The target is dihydroneopterin aldolase from Rhodocyclales, an enzyme of folate biosynthesis. The site is a largely helical surface, bordered by loops, that mixes charged and nonpolar side chains.

Target sequence: MNQIFIENIRAQAQVGIYPEELTVSQPVVLSLWLGIHGRAARSDRIEDTIDYAVLVARVRSALSKRRFGLLEHLAEHLTGLIFDEFRPLSVELSVHKPDVLPEVGRVGVMIARELEQHISTARAPRYETA

Starting antibody Fv: VH: QVQLQESGPGLVKPSETLSLTCTVSGFSVDDYTWHWVRQAPGKGLEWLGVIKFDGSTNYNTPFTSRLTISVDTSKNQFSLKLSSVTAADTAVYYCARTWYLAFDHWGQGTLVTVSS VL: EIVLTQSPDFQSVTPKEKVTITCRASQSVEKLLHWYQQKPDQSPKLLIKHASELESGIPSRFSGSGSGTDFTLTINSLEAEDAATYYCQQTNRYPQTFGQGTKLEIK

In silico complex, binder last:
Amino acid sequence: MNQIFIENIRAQAQVGIYPEELTVSQPVVLSLWLGIHGRAARSDRIEDTIDYAVLVARVRSALSKRRFGLLEHLAEHLTGLIFDEFRPLSVELSVHKPDVLPEVGRVGVMIARELEQHISTARAPRYETA
Amino acid sequence: QVQLQESGPGLVKPSETLSLTCTVSGFSVDDYTWHWVRQAPGKGLEWLGVIKFDGSTNYNTPFTSRLTISVDTSKNQFSLKLSSVTAADTAVYYCARTWYLAFDHWGQGTLVTVSS
Amino acid sequence: EIVLTQSPDFQSVTPKEKVTITCRASQSVEKLLHWYQQKPDQSPKLLIKHASELESGIPSRFSGSGSGTDFTLTINSLEAEDAATYYCQQTNRYPQTFGQGTKLEIK
């Protein structure tokens, strides 16, 4: 499984639950690692891979169009959008707020989702259902 | 909670255009991808097509020349048009939402009968 | 196009029995195989997604398994309300396709 990665996407998002956050956009920084089939390297065809320029534009559009309370919800929403619209094999996403608390460097969320489970976990037996 | 409701004429004459609208409640139509599925009386489910945020579509092969799916973000709706209908297009039509590539919400369905 | 073939087409079963429905794909669909229940005059309802993940609100007597081309929906201790038609669906490739359906009736 090959990955496309797009690091340090700078965007504005309405995110936060505190009163001072409810009416303003603030900067967030996102990074994505998307699993793709190796066939794009062999075929040289755009339909065998993900157009990362379209993806970045979609992410920014999604963040501009609604408010999120928690970064965790923002991350989950973007991940679902990416699966539904771009159909990667896997998504790893990080998102953080720069400069959010005194004496704290950054605060963020990392999420990893995968549609093919046989390659994803060394601990699969503990989470496996009947 | 997401709710989907199909609307449109229940009777369409042969050779005319079948036109349906799905009204989305609870979320913005821009936040998800949307599908149309149909089911002829007594038959199985048939996927018709999908529309994405950017207006791009993918249609099931038999319908590529007759099917148009579109979005109206100002009304929070997406629509289906199927031209040149015949009796074979008589079916219950469903709109549906994808979440993580599964169809987790479906409209209640609307029966469209193609008859003179 | 990926063809999904369900087996059986129809089954009449006694309450509390274990029921197994299979879905075979003509090509690998990895884990992108989902199961729906449709009762008469109702919309399909998602039961199992990604081959084995139970949808929220679905009773635990339903389970799914498989990957690639061979998939199974299992209903342990069937209840009268489970009389319905069951469909598998693949979303791995366009066009997305459904199996032909399996109708369960309760004796």

All structures and outcomes here come from computation, not measurement. Numbering is sequential along each chain.

At the start, VH meets target helix residues R58, K65 and much of the stretch from E76 to E85, while VL meets target loop residues R87, L115 and E116. Each variant is built on the current lead and compared with it, and only improvements are carried forward.

## Variant 1

VL T91->W and Y94->W replace two neighbors of target R87: T91 hydrogen-bonds to it through the backbone, and Y94 rests against it. Per the model, the pair probably leaves recognition intact, and the starting design stays. The binder shifts, with W91 lying against R87 and W94 only grazing it. Lost VH packing against target F83 and D84 may offset any gain.

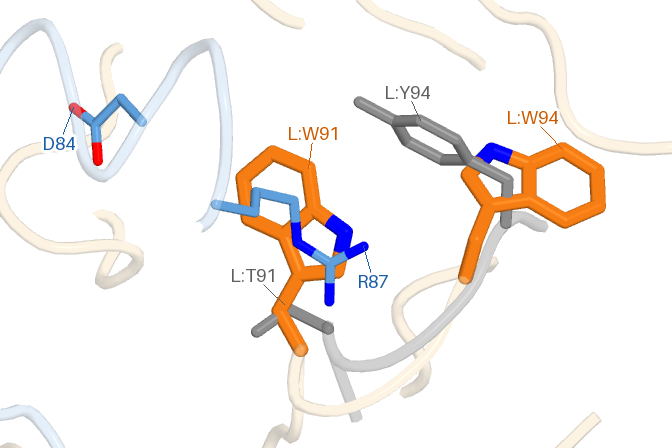
VL T91->W and Y94->W near target D84 and R87, with old side chains gray, new ones orange and target residues blue. The close-ups each come from a single predicted structure, whose polar contacts are dashed; the text counts only contacts that most of the models share.

## Variant 2

VH D31->K and T98->A change residues touching target H77 and D84, respectively. Predicted recognition is far poorer than in the current lead. No reliable complex emerges. Lysine may be repelled by nearby target arginines, or alanine may be too small, but the effects cannot be separated.

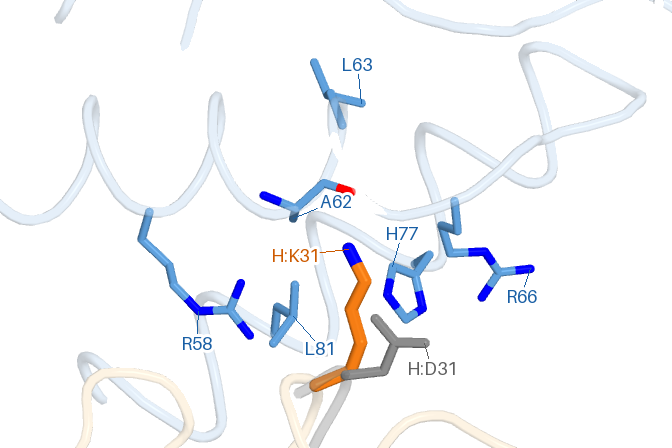
VH D31->K, overlaid on the earlier pose, near target R58, R66 and H77.

## Variant 3

VL S52->H alters a residue with no consistent contact, and VL R93->Q removes a positive charge near target R39. Judged against the current lead, the modelled hold is neither firmer nor looser, so neither replacement is kept. H52 still finds no partner, and Q93 only brushes target R87. Relieving the repulsion may matter little, or be offset by lost VL Y94 packing.

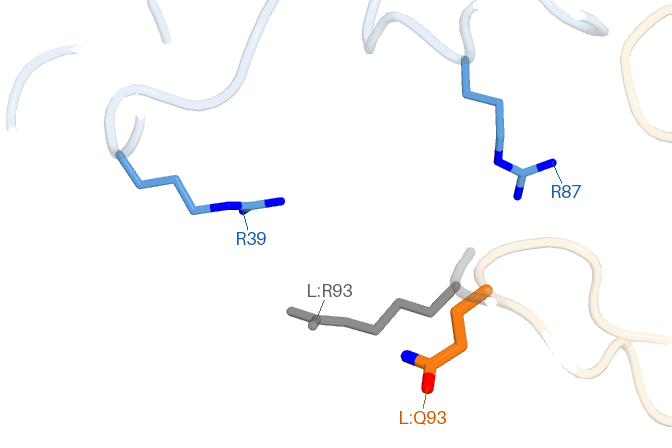
VL R93->Q beside target R39 and R87.

## Variant 4

VH Y100->K replaces a tyrosine that lies across target E76, T79, G80 and F83, hydrogen-bonding to E76 and, through its backbone, to target D84. Binding drops sharply, per the model, and the binder has no dependable placement. A flexible, charged chain probably cannot cover the helix as the ring does.

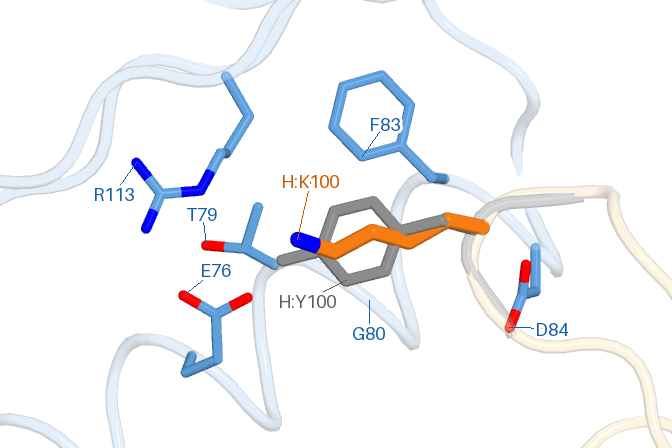
VH Y100->K, overlaid on the earlier pose, among target E76, G80 and F83.

## Variant 5

VH W99->Q removes an indole from target H77 and G80, while VL T91->K alters a backbone partner of target R87. Predicted binding strength shrinks greatly, leaving the geometry uncertain. Lost aromatic packing and a new positive charge near R87 are both plausible causes.

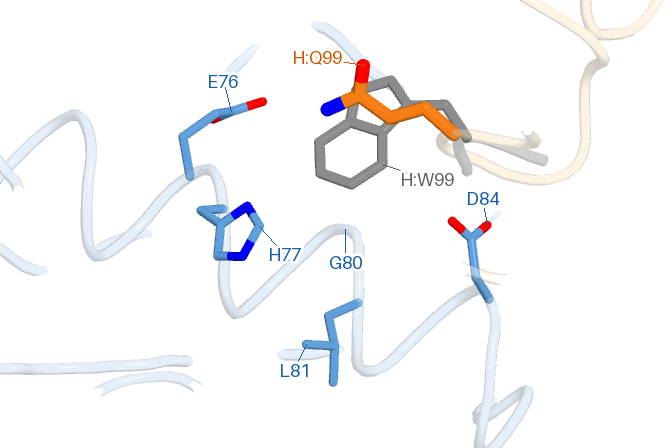
VH W99->Q near target H77, G80 and L81.

## Variant 6

VH T98->L changes a residue resting against target D84. It likely makes a tighter binder, and this variant becomes the current lead. Leucine keeps that contact, and VH Y100 gains hydrogen bonds to the target backbone at E76 and G80. Target R87 trades a hydrogen bond with VL N92 for one with VL Y94. The larger nonpolar side chain may seat CDR-H3 better.

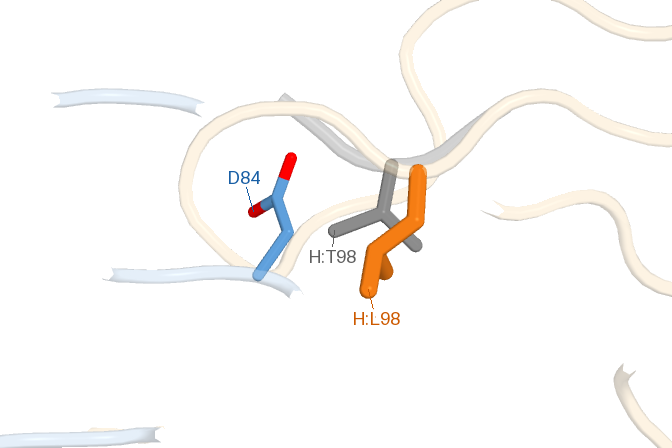
VH T98->L beside target D84.

## Variant 7

VH L101->Y replaces a leucine nestled among target F83, D84, R87 and L115. Per the model, it probably impairs recognition severely. Tyrosine retains most contacts and adds a hydrogen bond to the F83 backbone, but VL H50 leaves target L115 and VL Y94 loses its bond to R87. The ring's bulk may disturb the neighboring VL loops.

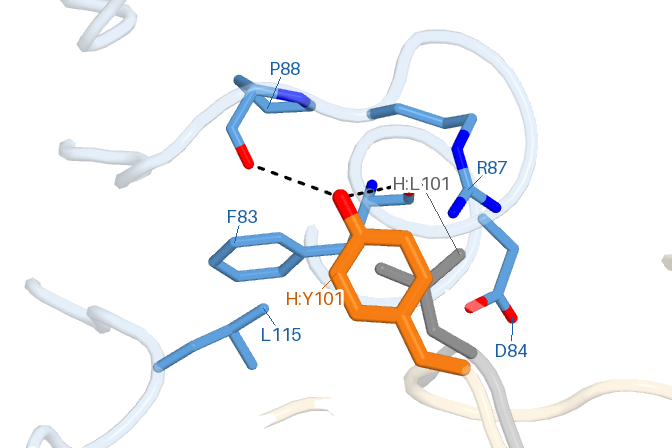
VH L101->Y among target F83, R87 and L115.

## Variant 8

VH Y100->H changes the tyrosine that now also bonds to the target backbone at E76 and G80 and touches target R113. Computed recognition is much poorer than in the current lead, with no trustworthy structure. Aromatic character alone seems insufficient, perhaps because histidine lacks tyrosine's reach and hydroxyl.

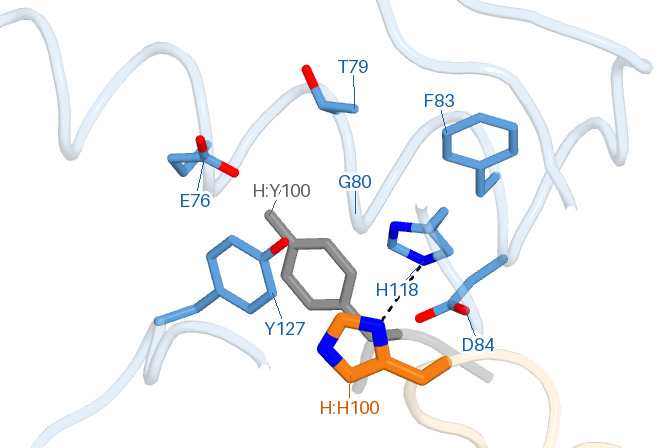
VH Y100->H near target E76, T79 and F83.

## Variant 9

VH D30->G removes a salt bridge to target K65, and VH W99->Y shrinks the ring lying on target H77 and G80. Judged against the current lead, the predicted hold is looser. G30 scarcely reaches target R58 and K65, while Y99 forms a backbone hydrogen bond to target D84 but loses the packing. Either loss could explain the decline.

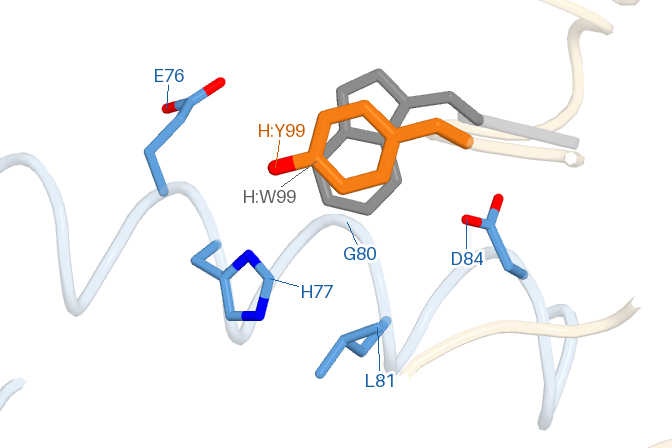
VH W99->Y near target H77, G80 and D84.

## Variant 10

VH Y32->S removes a ring that leans on target H77. Binding drops, per the model. Serine makes only glancing contacts, and VL Y94 loses its bond to target R87. VH F27 now meets H77, but apparently does not make up for the missing tyrosine.

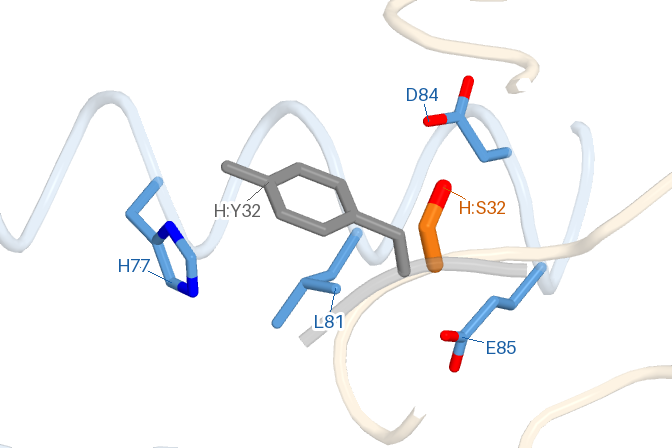
VH Y32->S near target H77 and L81.

## Variant 11

VH Y100->D puts a carboxylate in place of the ring spanning target E76 to F83. Predicted binding strength shrinks drastically, and no arrangement is well supported. Aspartate probably leaves the helix uncovered while bringing negative charge near target E76 and D84.

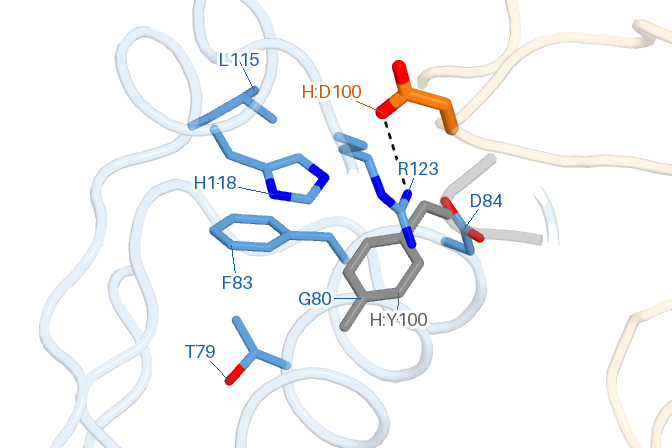
VH Y100->D near target G80, F83 and D84.

## Variant 12

VH Y100->L exchanges the same ring, hydrogen-bonded to target E76, for a branched hydrocarbon. This likely makes a far looser binder than the current lead. The new contacts cannot be assigned reliably, but hydrophobicity alone appears no substitute for a flat ring with a hydroxyl.

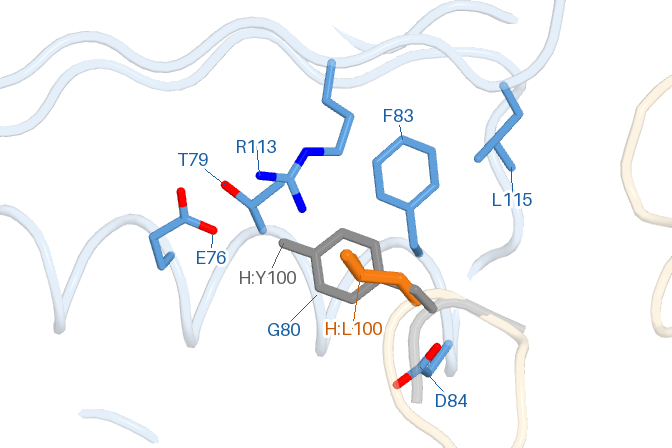
VH Y100->L among target E76, T79 and F83.

## Variant 13

VH W99->H and L101->N alter the residues covering target H77 and G80 and the patch around target F83, respectively. Per the model, they probably impair recognition greatly, and no convincing complex forms. Both new side chains are more polar, so either may sacrifice nonpolar packing.

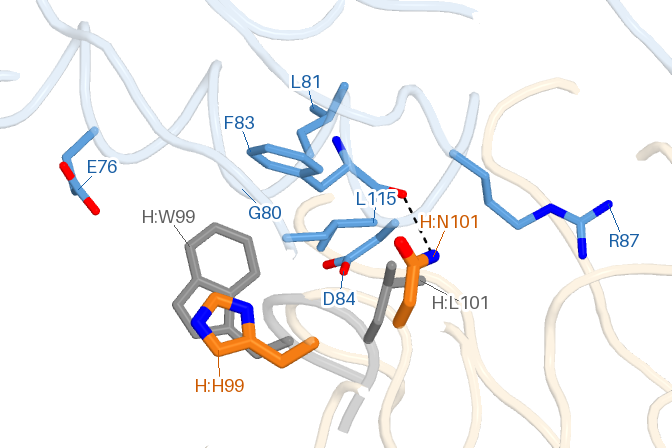
VH W99->H and L101->N near target G80, F83 and L115.

## Variant 14

VL E30->G removes a hydrogen bond to target H37, and VL N92->Y enlarges a residue that only skims target R87. Predicted recognition improves over the current lead, and both replacements are carried forward. Y92 takes over the bond to H37, while G30 makes little contact. Tyrosine may be the better placed partner, although neither replacement is tested alone.

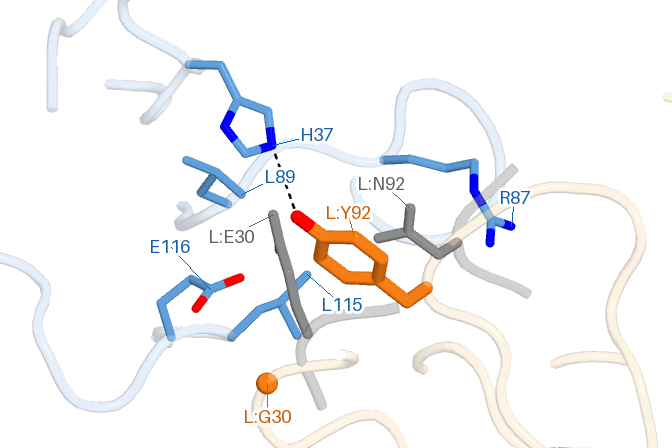
VL E30->G and N92->Y near target H37, R87 and L115.

## Variant 15

VH Y32->G and W99->Y change two rings touching target H77, with W99 also meeting target G80 and L81. Against the current lead, the modelled hold is looser. G32 hardly engages, and Y99 keeps only the G80 packing. VH F27 reaches H77 and VH D31 pairs with target R58, but these gains seem too small to repay the lost aromatic surface.

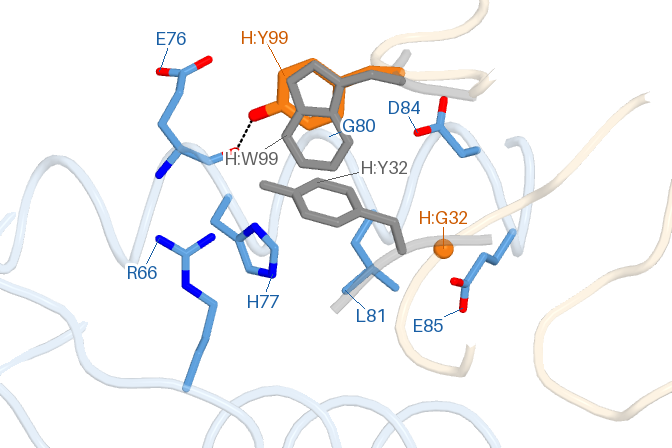
VH Y32->G and W99->Y near target H77, G80 and L81.

## Variant 16

VH L98->Y replaces a leucine touching target D84, and VH L101->D replaces one set against target F83 and R87. Binding drops steeply, per the model, leaving no credible placement. Tyrosine may crowd the loop, or aspartate may be poorly tolerated beside F83 and D84.

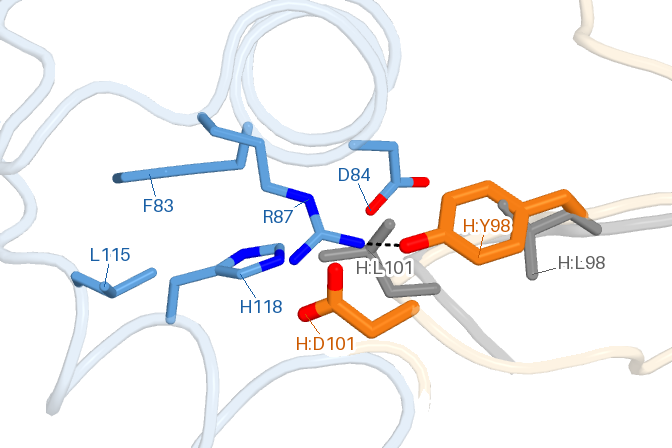
VH L98->Y and L101->D near target F83, D84 and R87.

## Variant 17

VH F27->E changes a residue that just grazes target R66, and VH D54->K changes one with no regular partner. Predicted binding strength grows, and both are kept. E27 forms a salt bridge with R66, whereas K54 only brushes target A57. VH D31 also pairs with target R58, and VH Y32 reaches target L81. Better charge matching is a plausible reason, though neither replacement can be credited alone.

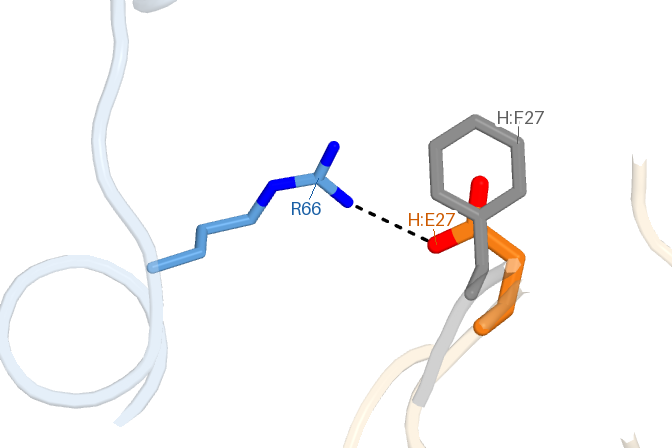
VH F27->E beside target R66.

## What the predictions favor

The best design is variant 17, which carries VH F27->E, D54->K and T98->L with VL E30->G and N92->Y. It is predicted to bind far better than the start, through a confidently modelled interface.

Final sequence: VH: QVQLQESGPGLVKPSETLSLTCTVSGESVDDYTWHWVRQAPGKGLEWLGVIKFKGSTNYNTPFTSRLTISVDTSKNQFSLKLSSVTAADTAVYYCARLWYLAFDHWGQGTLVTVSS VL: EIVLTQSPDFQSVTPKEKVTITCRASQSVGKLLHWYQQKPDQSPKLLIKHASELESGIPSRFSGSGSGTDFTLTINSLEAEDAATYYCQQTYRYPQTFGQGTKLEIK

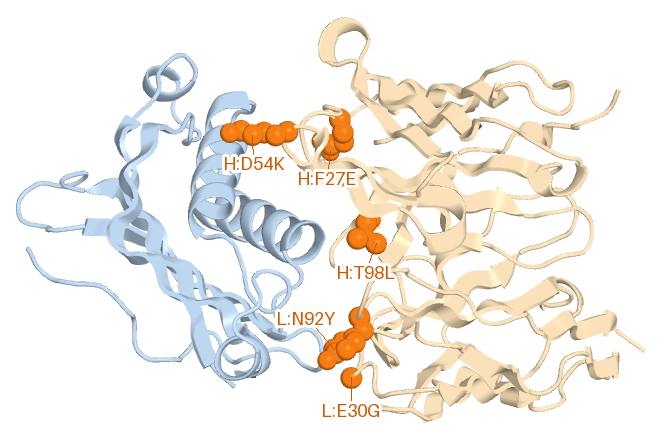
The final complex, with the target pale blue, the binder pale orange and side chains that differ from the start as orange spheres.

The predictions favor an interface centered on CDR-H3, laid against the target from E76 to D84. In VH, that means leucine at 98, a broad tryptophan ring at 99, tyrosine at 100 for both packing and hydrogen bonding, and a compact, nonpolar leucine at 101. Support for tryptophan comes only from paired replacements. An aromatic VH Y32 adds cover over target H77 and L81.

Around this core, the model favors acidic residues at VH 27, 30 and 31, facing target R58, K65 and R66, with VH E27 accompanied by K54. On the other flank, the backbone at VL 91 and 92 holds target R87, and VL Y92, introduced together with G30, reaches target H37.

The predictions argue against lysine, histidine, aspartate or leucine at VH 100, a bulky ring at VH 101, and small residues at VH 32. Smaller side chains at VH 99 and polar ones at VH 101 also fare poorly in every combination tried.